# Mutating a minibinder against an L,D-transpeptidase family protein

The starting design was a 78-residue helical minibinder, set against a loop-rich surface of an L,D-transpeptidase family protein from Hyphomicrobiales. All structures and binding effects here were model predictions, and experiments might show otherwise.

Target sequence: MRLVRSVFASADGRRLYFLDVGAWRVRCSIGKAGLTRAKREGDGKTPIGRFAILGWRFRPLATIRVRPLGPSRMIRLDDGWCDDPASGAYNRQIKLPFRFGHEKLWREDGKYDAVAILNYNMHPKQSEKGSAIFFHLCTSNYEITAGCVAITSADMNRIIPMLSRRASIMVS

Starting design: QKDKKSSKEELLEIAEPIMELVWNNPSVTNEELNRVKEILKKARKEGMSNSKIFRLLKKVLKDADPELLKEIKKVLGV

The two are predicted to dock like this:
Amino acid sequence: MRLVRSVFASADGRRLYFLDVGAWRVRCSIGKAGLTRAKREGDGKTPIGRFAILGWRFRPLATIRVRPLGPSRMIRLDDGWCDDPASGAYNRQIKLPFRFGHEKLWREDGKYDAVAILNYNMHPKQSEKGSAIFFHLCTSNYEITAGCVAITSADMNRIIPMLSRRASIMVS
Amino acid sequence: QKDKKSSKEELLEIAEPIMELVWNNPSVTNEELNRVKEILKKARKEGMSNSKIFRLLKKVLKDADPELLKEIKKVLGV
């Protein structure tokens, strides 16, 4: 998949972003502060580069009706993701309760009903370079993210069958 | 603190391992997967017994890997 920036803005003045998936182009949202080659934790930017999908997470009763070819796990109520550079578990999935900074993977807003984990800053991980860069869901309002790439659930259902086991996102 | 789990929490404890088993089993079609999901949603809403859940899942998964039904049976404790 390739992230593409439109030359046109939406009616609210925000820059439009799209994902090209074969012959399909679907709108996506990215980090509120745009793209960067020099991402830092908390900068609100989506990193530039080529990122492999390492695996998928799904909420068990979510609206996603198709399965990817890559490895998949169900999200549990006690699943989190560490975003604290002070922790040895920085940029890793963790179990709750957890003493360092983290986010919950079980979200009632449905944004993590489907999550592809991108390999940004994972092998090796570097402290302060940013964490929790996912490909996940947004509503039809295309809400800005803190650095993730998001599409609607309808578009996720359309594109998952088109993805190979070794799918990646090119951000440039 | 929780001294008692809600019926929603109890069913989520069953739904997570069942969906993990079903999602990752290559013998299960996407149509069968989605029918399992609908049964579990209905069970959550109506408070179905584990025996009724198993009977409904057995009908949906009759053509899937027989080991899958054995694992689901263990999860349901039936």
């Amino acid at each position: 998949m390739r992230l593409v920036r439109s030359v046109f803005a939406s009616a609210d003045g925000r820059r439009l972003y799209f994902l090209d998936v074969g012959a399909w182009r679907v709108r996506c949202s990215i980090g509120k502060a745009g793209l960067t080659r020099a991402k830092r934790e908390g900068d609100g930017k989506t990193p530039i580069g080529r990122f492999a999908i390492l695996g998928w997470r799904f909420r068990p009763l979510a609206t996603i009706r198709v399965r990817p070819l890559g490895p998949s796990r169900m999200i549990r109520l006690d699943d989190g993701w560490c975003d604290d550079p002070a922790s040895g578990a920085y940029n890793r999935q963790i179990k709750l309760p957890f003493r360092f900074g983290h986010e919950k993977l079980w979200r009632e807003d449905g944004k993590y009903d489907a999550v592809a984990i991108l390999n940004y800053n994972m092998h090796p991980k570097q402290s302060e370079k940013g964490s929790a860069i996912f490909f996940h869901l947004c509503t039809s309002n295309y809400e800005i993210t803190a650095g993730c790439v998001a599409i609607t659930s309808a578009d996720m259902n359309r594109i998952i069958p088109m993805l190979s086991r070794r799918a990646s996102i090119m951000v440039s | 603190q929780k001294d008692k789990k809600s019926s929603k929490e109890e069913l989520l404890e069953i739904a997570e391992p069942i969906m993990e088993l079903v999602w990752n089993n290559p013998s299960v079609t996407n149509e069968e997967l989605n029918r399992v999901k609908e049964i579990l949603k209905k069970a959550r809403k109506e408070g179905m017994s584990n025996s009724k859940i198993f009977r409904l899942l057995k009908k949906v998964l009759k053509d899937a890997d027989p080991e899958l039904l054995k694992e689901i049976k263990k999860v349901l404790g039936v």

On binder helix 1, Leu12, Glu16, Met19 and Glu20 covered target Pro60, Arg73, Met74, Arg76, Leu77 and Trp106, while binder Trp23 lay against target Phe58, Arg67 and Met74. The following loop and helix 2 surrounded Arg67. Further along, helix 2 hydrogen-bonded to the target backbone and rested on target Leu61.

Mutant 1. E16Y+M19W+W23V+N34Y had much lower predicted affinity than the start. No reliable pose emerged. Shrinking binder Trp23 while enlarging three other interface residues may have spoiled the fit.

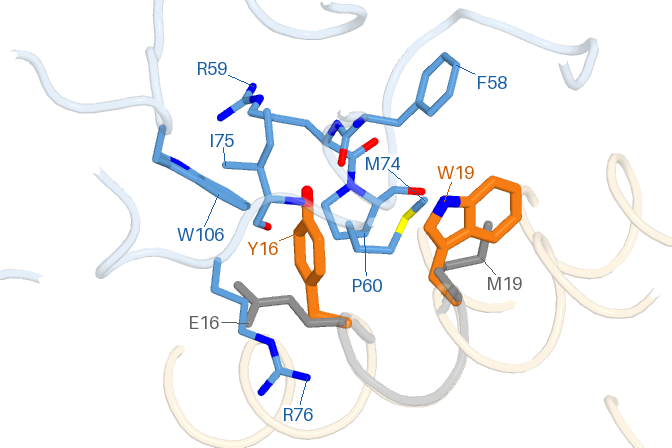
E16Y and M19W overlaid on the earlier pose, with old side chains gray, new ones orange and target residues, including Pro60, Met74 and Arg76, blue. In every panel, a dashed line is a polar contact in that particular model; the text counts only contacts that most of the models share.

Mutant 2. E20Q+W23E+V28Y+N34E was predicted to be strongly deleterious. The binder could not be placed with confidence, perhaps because it lacked both the ring against target Phe58 and the amide that met the backbone of target Arg65.

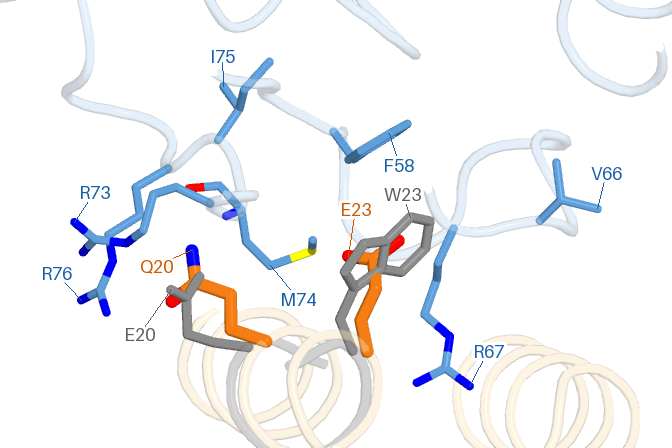
W23E and E20Q overlaid on the earlier pose, near target Phe58, Arg67, Arg73 and Met74.

Mutant 3. N24M+V28D+N30A was far inferior by the score. Its position was uncertain. Binder Asn24 and Asn30 had hydrogen-bonded to target Ser72 and Arg67, a role that probably suited their nonpolar replacements poorly.

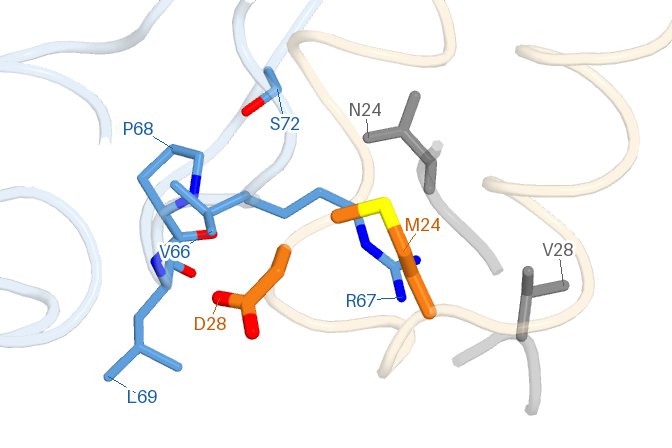
N24M and V28D overlaid on the earlier pose, near target Arg67 and Ser72.

Mutant 4. With L33Q+N34S, predicted affinity was much lower. Binder residue 33 exchanged packing against target Arg67 for a hydrogen bond to the backbone of target Arg65. Binder Ser34, possibly too short, lost the bond that asparagine had made to that backbone.

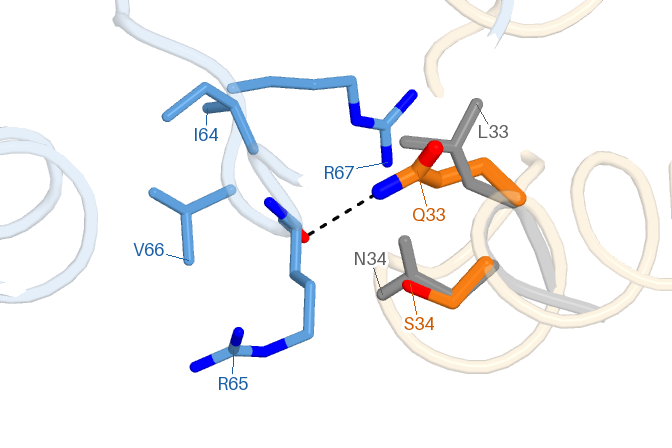
L33Q and N34S beside target Arg65 and Arg67.

Mutant 5. W23L+N34L was predicted to be highly deleterious, and gave no dependable pose. Leucine offers neither tryptophan's broad face nor asparagine's hydrogen-bonding amide, and either loss could have been responsible.

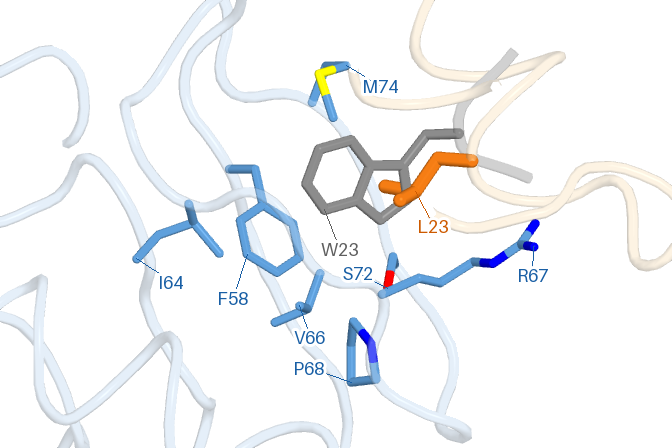
W23L among target Phe58, Arg67 and Met74.

Mutant 6. E13K+E16V+K41R had higher predicted affinity and became the best design so far. Binder Arg41 stayed against target Leu61 and added hydrogen bonds to the backbone of Leu61 and Ala62, a plausible benefit of its guanidinium group. Binder Val16 kept the contacts with target Pro60 and Arg76, and binder Lys13 had no lasting partner. Binder Asn24 lost its bond to target Ser72.

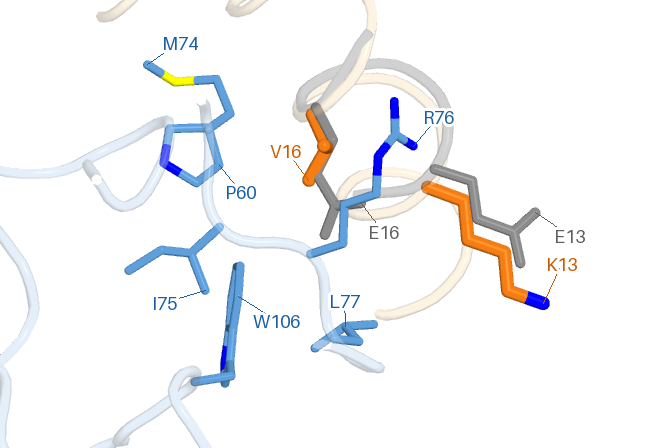
E16V and E13K, with target Pro60, Arg76 and Trp106.

Mutant 7. T29W+N30D was far inferior to mutant 6 by the score. Binder Trp29 only grazed target Arg67, as threonine had, while binder Asp30 turned a hydrogen bond with that arginine into a salt bridge. These contacts did not explain the drop.

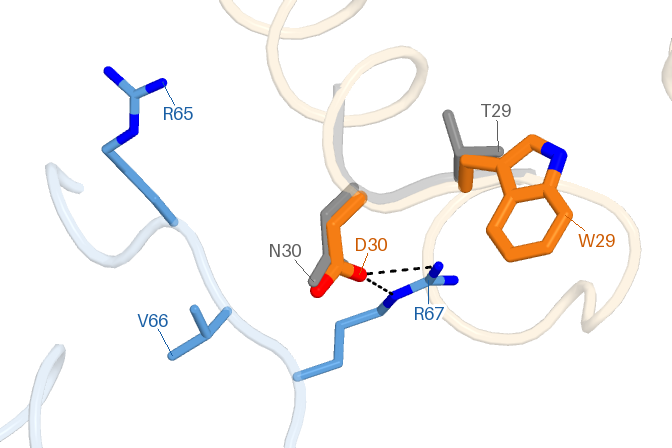
N30D and T29W near target Arg65 and Arg67.

Mutant 8. For V16F+E20D+L33Q, predicted affinity was far lower. Binder Phe16 extended to target Leu77 and Trp106, and the shorter acid at binder position 20 paired with target Arg76 instead of Arg73. As in mutant 4, binder Gln33 gave up packing against target Arg67, suggesting that a nonpolar side chain suited this position.

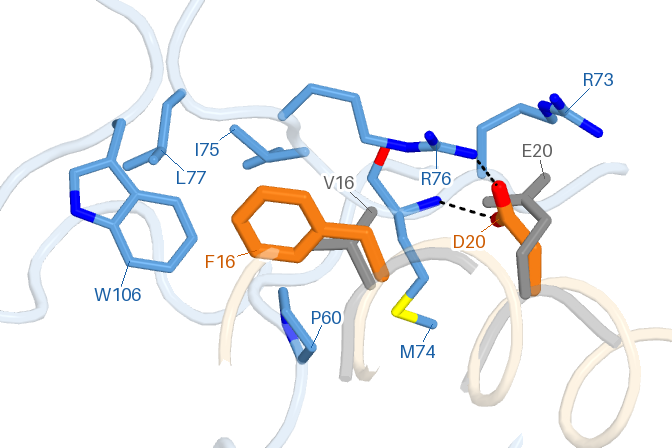
V16F and E20D with target Arg73, Met74, Arg76 and Trp106.

Mutant 9. L12A+N30P+K37E+R44K was predicted to be severely deleterious. The binder shifted, and its Ala12, Pro30 and Lys44 held no steady contacts. Binder Glu37 paired with target Arg67 and bonded to target Leu61, but lost lysine's bonds to the backbone of target Ala62 and Ile64, presumably because a carboxylate cannot donate hydrogen bonds. Binder Val16 also left target Pro60 and Arg76.

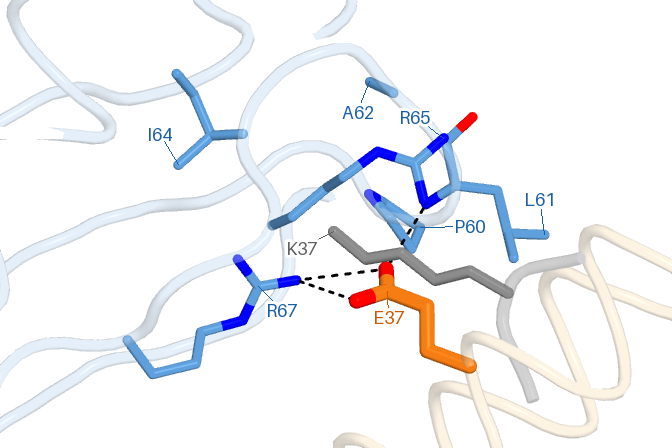
K37E beside target Leu61, Ala62, Ile64 and Arg67.

Mutant 10. V16M+N25D+N30Y+L68I was markedly inferior by the score. Binder Met16 kept valine's partners, and binder Tyr30 lay against target Arg67 and bonded to its backbone. Despite new salt bridges to target Arg76 and Glu108, binder Glu20 lost target Arg73 and its hydrogen bond to target Met74, which may have loosened helix 1.

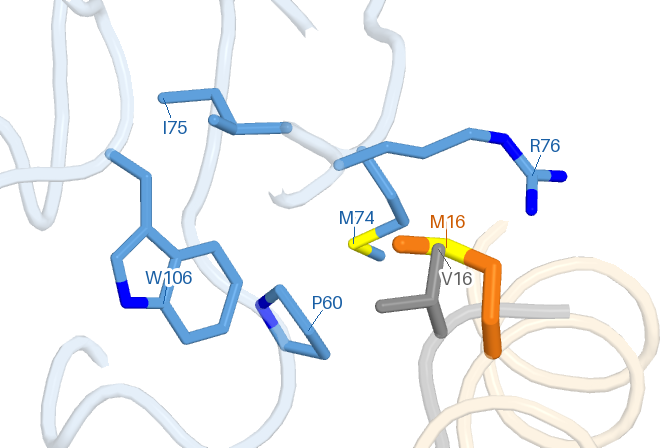
V16M near target Pro60, Met74 and Arg76.

Mutant 11. V16M+N25D+E32D+L56E gave lower predicted affinity. Binder Met16 also reached target Leu77 and Trp106, and the backbone of binder Asp25 bonded to target Arg67, but binder Glu20 lost its salt bridge to target Arg73. Binder positions 32 and 56 stayed off the interface, and the contacts left the cause unclear.

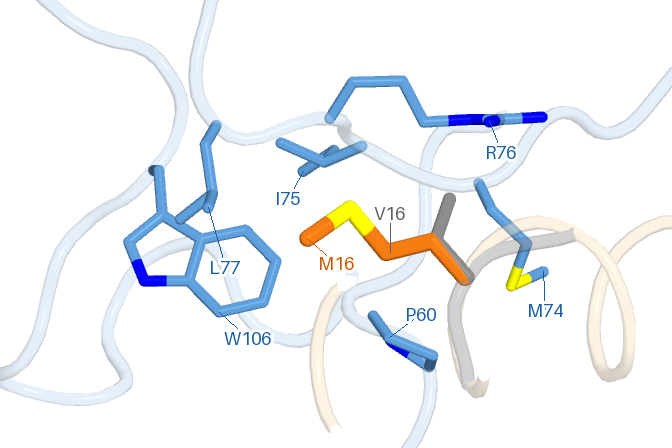
V16M with target Pro60, Arg76, Leu77 and Trp106.

Mutant 12. Predicted affinity was much lower with L12A+K37G. Binder Ala12 kept target Leu77 but lost Trp106, and binder Glu20 switched from target Arg73 to Arg76. Binder Gly37 no longer bonded to target Ala62 and Ile64, a likely cost, and glycine may also have weakened helix 2.

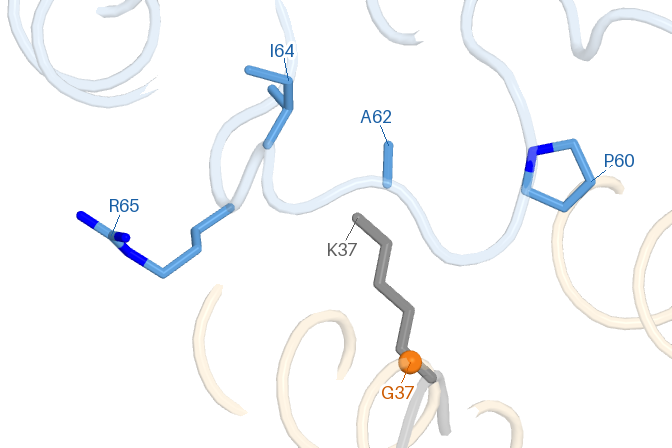
K37G opposite target Ala62 and Ile64.

Mutant 13. W23E+N30E+K37W was predicted to be strongly deleterious. No convincing pose was found. Placing acids near target Arg67 apparently could not make up for losing the binder's Trp23 ring and Lys37 amine.

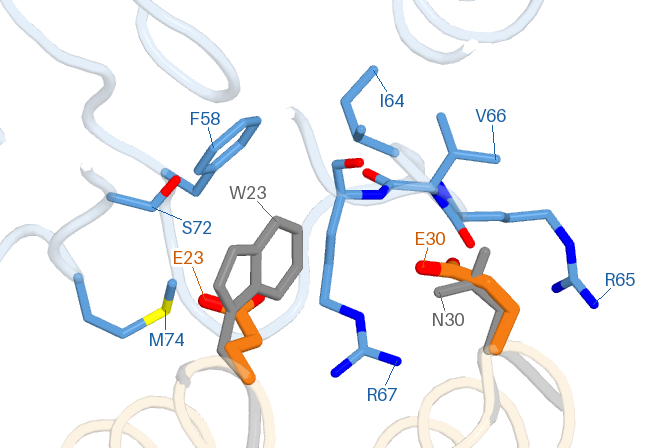
W23E and N30E overlaid on the earlier pose, near target Phe58, Arg67 and Met74.

Mutant 14. L12E+P17E was superior to mutant 6 by the score and became the best design so far. Binder Glu17 formed a salt bridge with target Arg76, where proline had made no steady contact, and removing proline may also have steadied helix 1. These effects perhaps outweighed the change at binder position 12, which lost its packing against target Leu77 and Trp106 and brought a like charge near target Glu108.

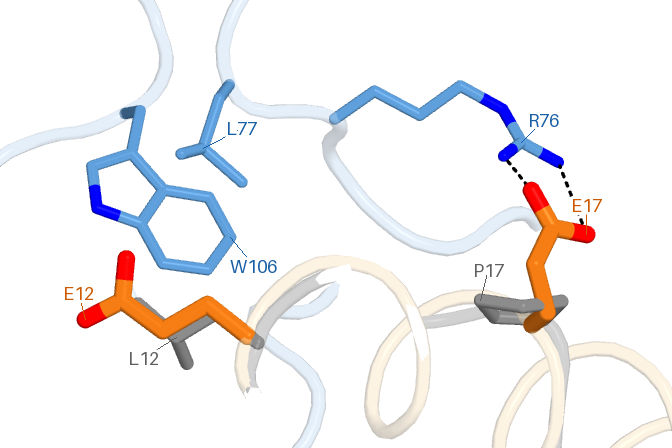
L12E and P17E with target Arg76, Leu77 and Trp106.

Mutant 15. E12L+V16E+R44V had far lower predicted affinity than mutant 14. Binder Leu12 regained target Trp106, but the salt bridge to target Arg76 merely passed from binder Glu17 to Glu16, suggesting that the neighboring acids competed. Binder Val44 scarcely reached target Leu61, against which arginine had rested.

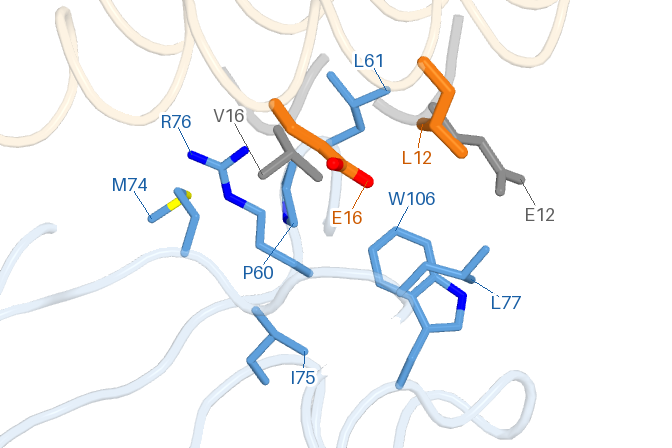
V16E and E12L near target Pro60, Arg76 and Trp106.

Mutant 16. N24H+L33V was predicted to be about neutral, so mutant 14 was retained. Binder His24 gained a hydrogen bond to the backbone of target Ser72, and binder Val33 preserved the packing against target Arg67. Binder Arg44 came close to the similarly charged target Arg59, possibly offsetting any gain.

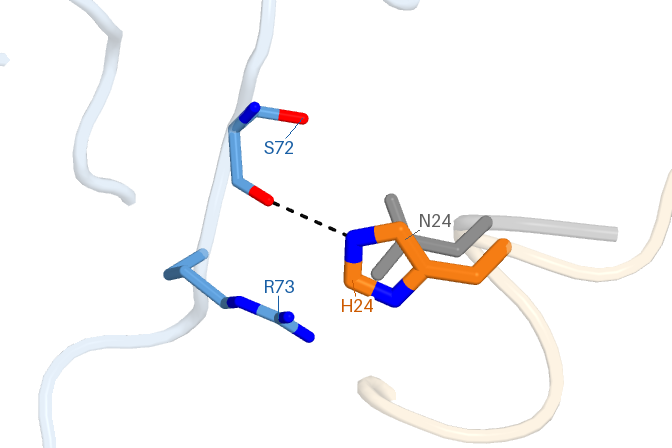
N24H beside target Ser72 and Arg73.

Mutant 17. By the score, E12K+N34H+R41Q+R44K was greatly inferior. Binder Lys12 paired with target Glu108 and lay against target Leu77 and Trp106. However, binder His34 and Gln41 lost bonds to the backbone of target Arg65 and Ala62, respectively, and binder Lys44 only brushed target Leu61. The losses along helix 2 probably dominated.

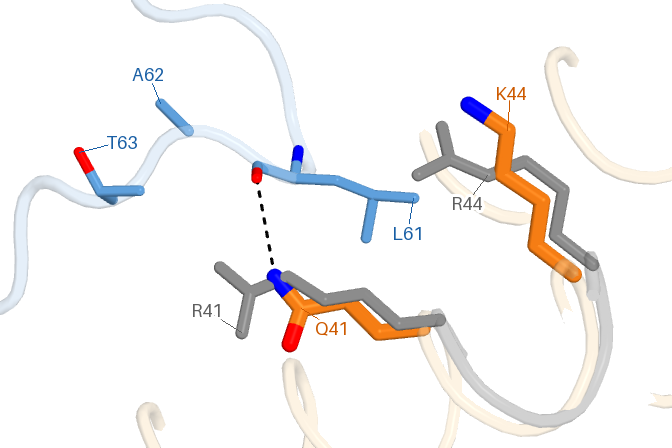
R41Q and R44K near target Leu61, Ala62 and Thr63.

Mutant 18. E9I+A15F+N24H+N30D was predicted to be beneficial and replaced mutant 14 as the best design so far. Binder Phe15 spanned target Pro60 and Leu61, where alanine had reached only Pro60, while binder Ile9 hardly met target Leu77. Binder His24 bonded to the backbone of target Ser72, binder Asp30 paired with target Arg67, and binder Glu12 settled against target Leu77 and Trp106. Since His24 and Asp30 had appeared before without an overall gain, the new ring was a plausible contributor, though it was never tested alone.

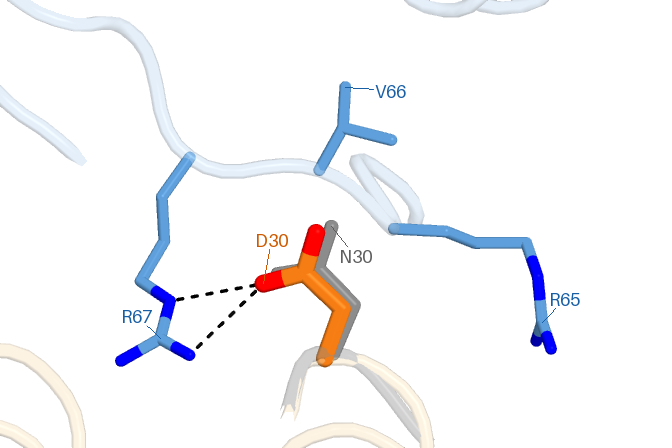
N30D beside target Arg65, Val66 and Arg67.

Mutant 18 was the best design overall, with much higher predicted affinity than the start. It carried E9I+L12E+E13K+A15F+E16V+P17E+N24H+N30D+K41R.

Final design: QKDKKSSKIELEKIFVEIMELVWHNPSVTDEELNRVKEILRKARKEGMSNSKIFRLLKKVLKDADPELLKEIKKVLGV

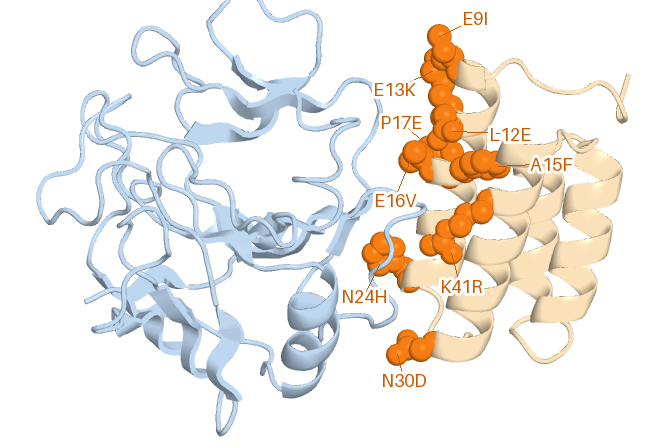
The whole final complex, with the target pale blue, the binder pale orange and side chains that differ from the start as orange spheres.

Because mutations always came in groups, the target's preferences at single positions remained inferences. On binder helix 1, the predictions favored a large aromatic residue, Trp23, against target Phe58, Arg67 and Met74, and nonpolar binder Phe15, Val16 and Met19 around target Pro60. They favored acids at binder positions 17, 20 and 30, meeting target Arg76, the Met74 backbone and Arg67, respectively. On helix 2, they favored an aliphatic residue at 33 and hydrogen-bond donors, binder Asn34, Lys37 and Arg41, along the target backbone from Leu61 to Arg65.

The predictions argued against replacing binder Trp23, Asn34 or Lys37, shortening or neutralizing binder Glu20, or putting glutamine at binder position 33, since every mutant that did so had much lower predicted affinity. New salt bridges elsewhere did not rescue mutants that gave up the hydrogen bonds from helix 2 to the target backbone.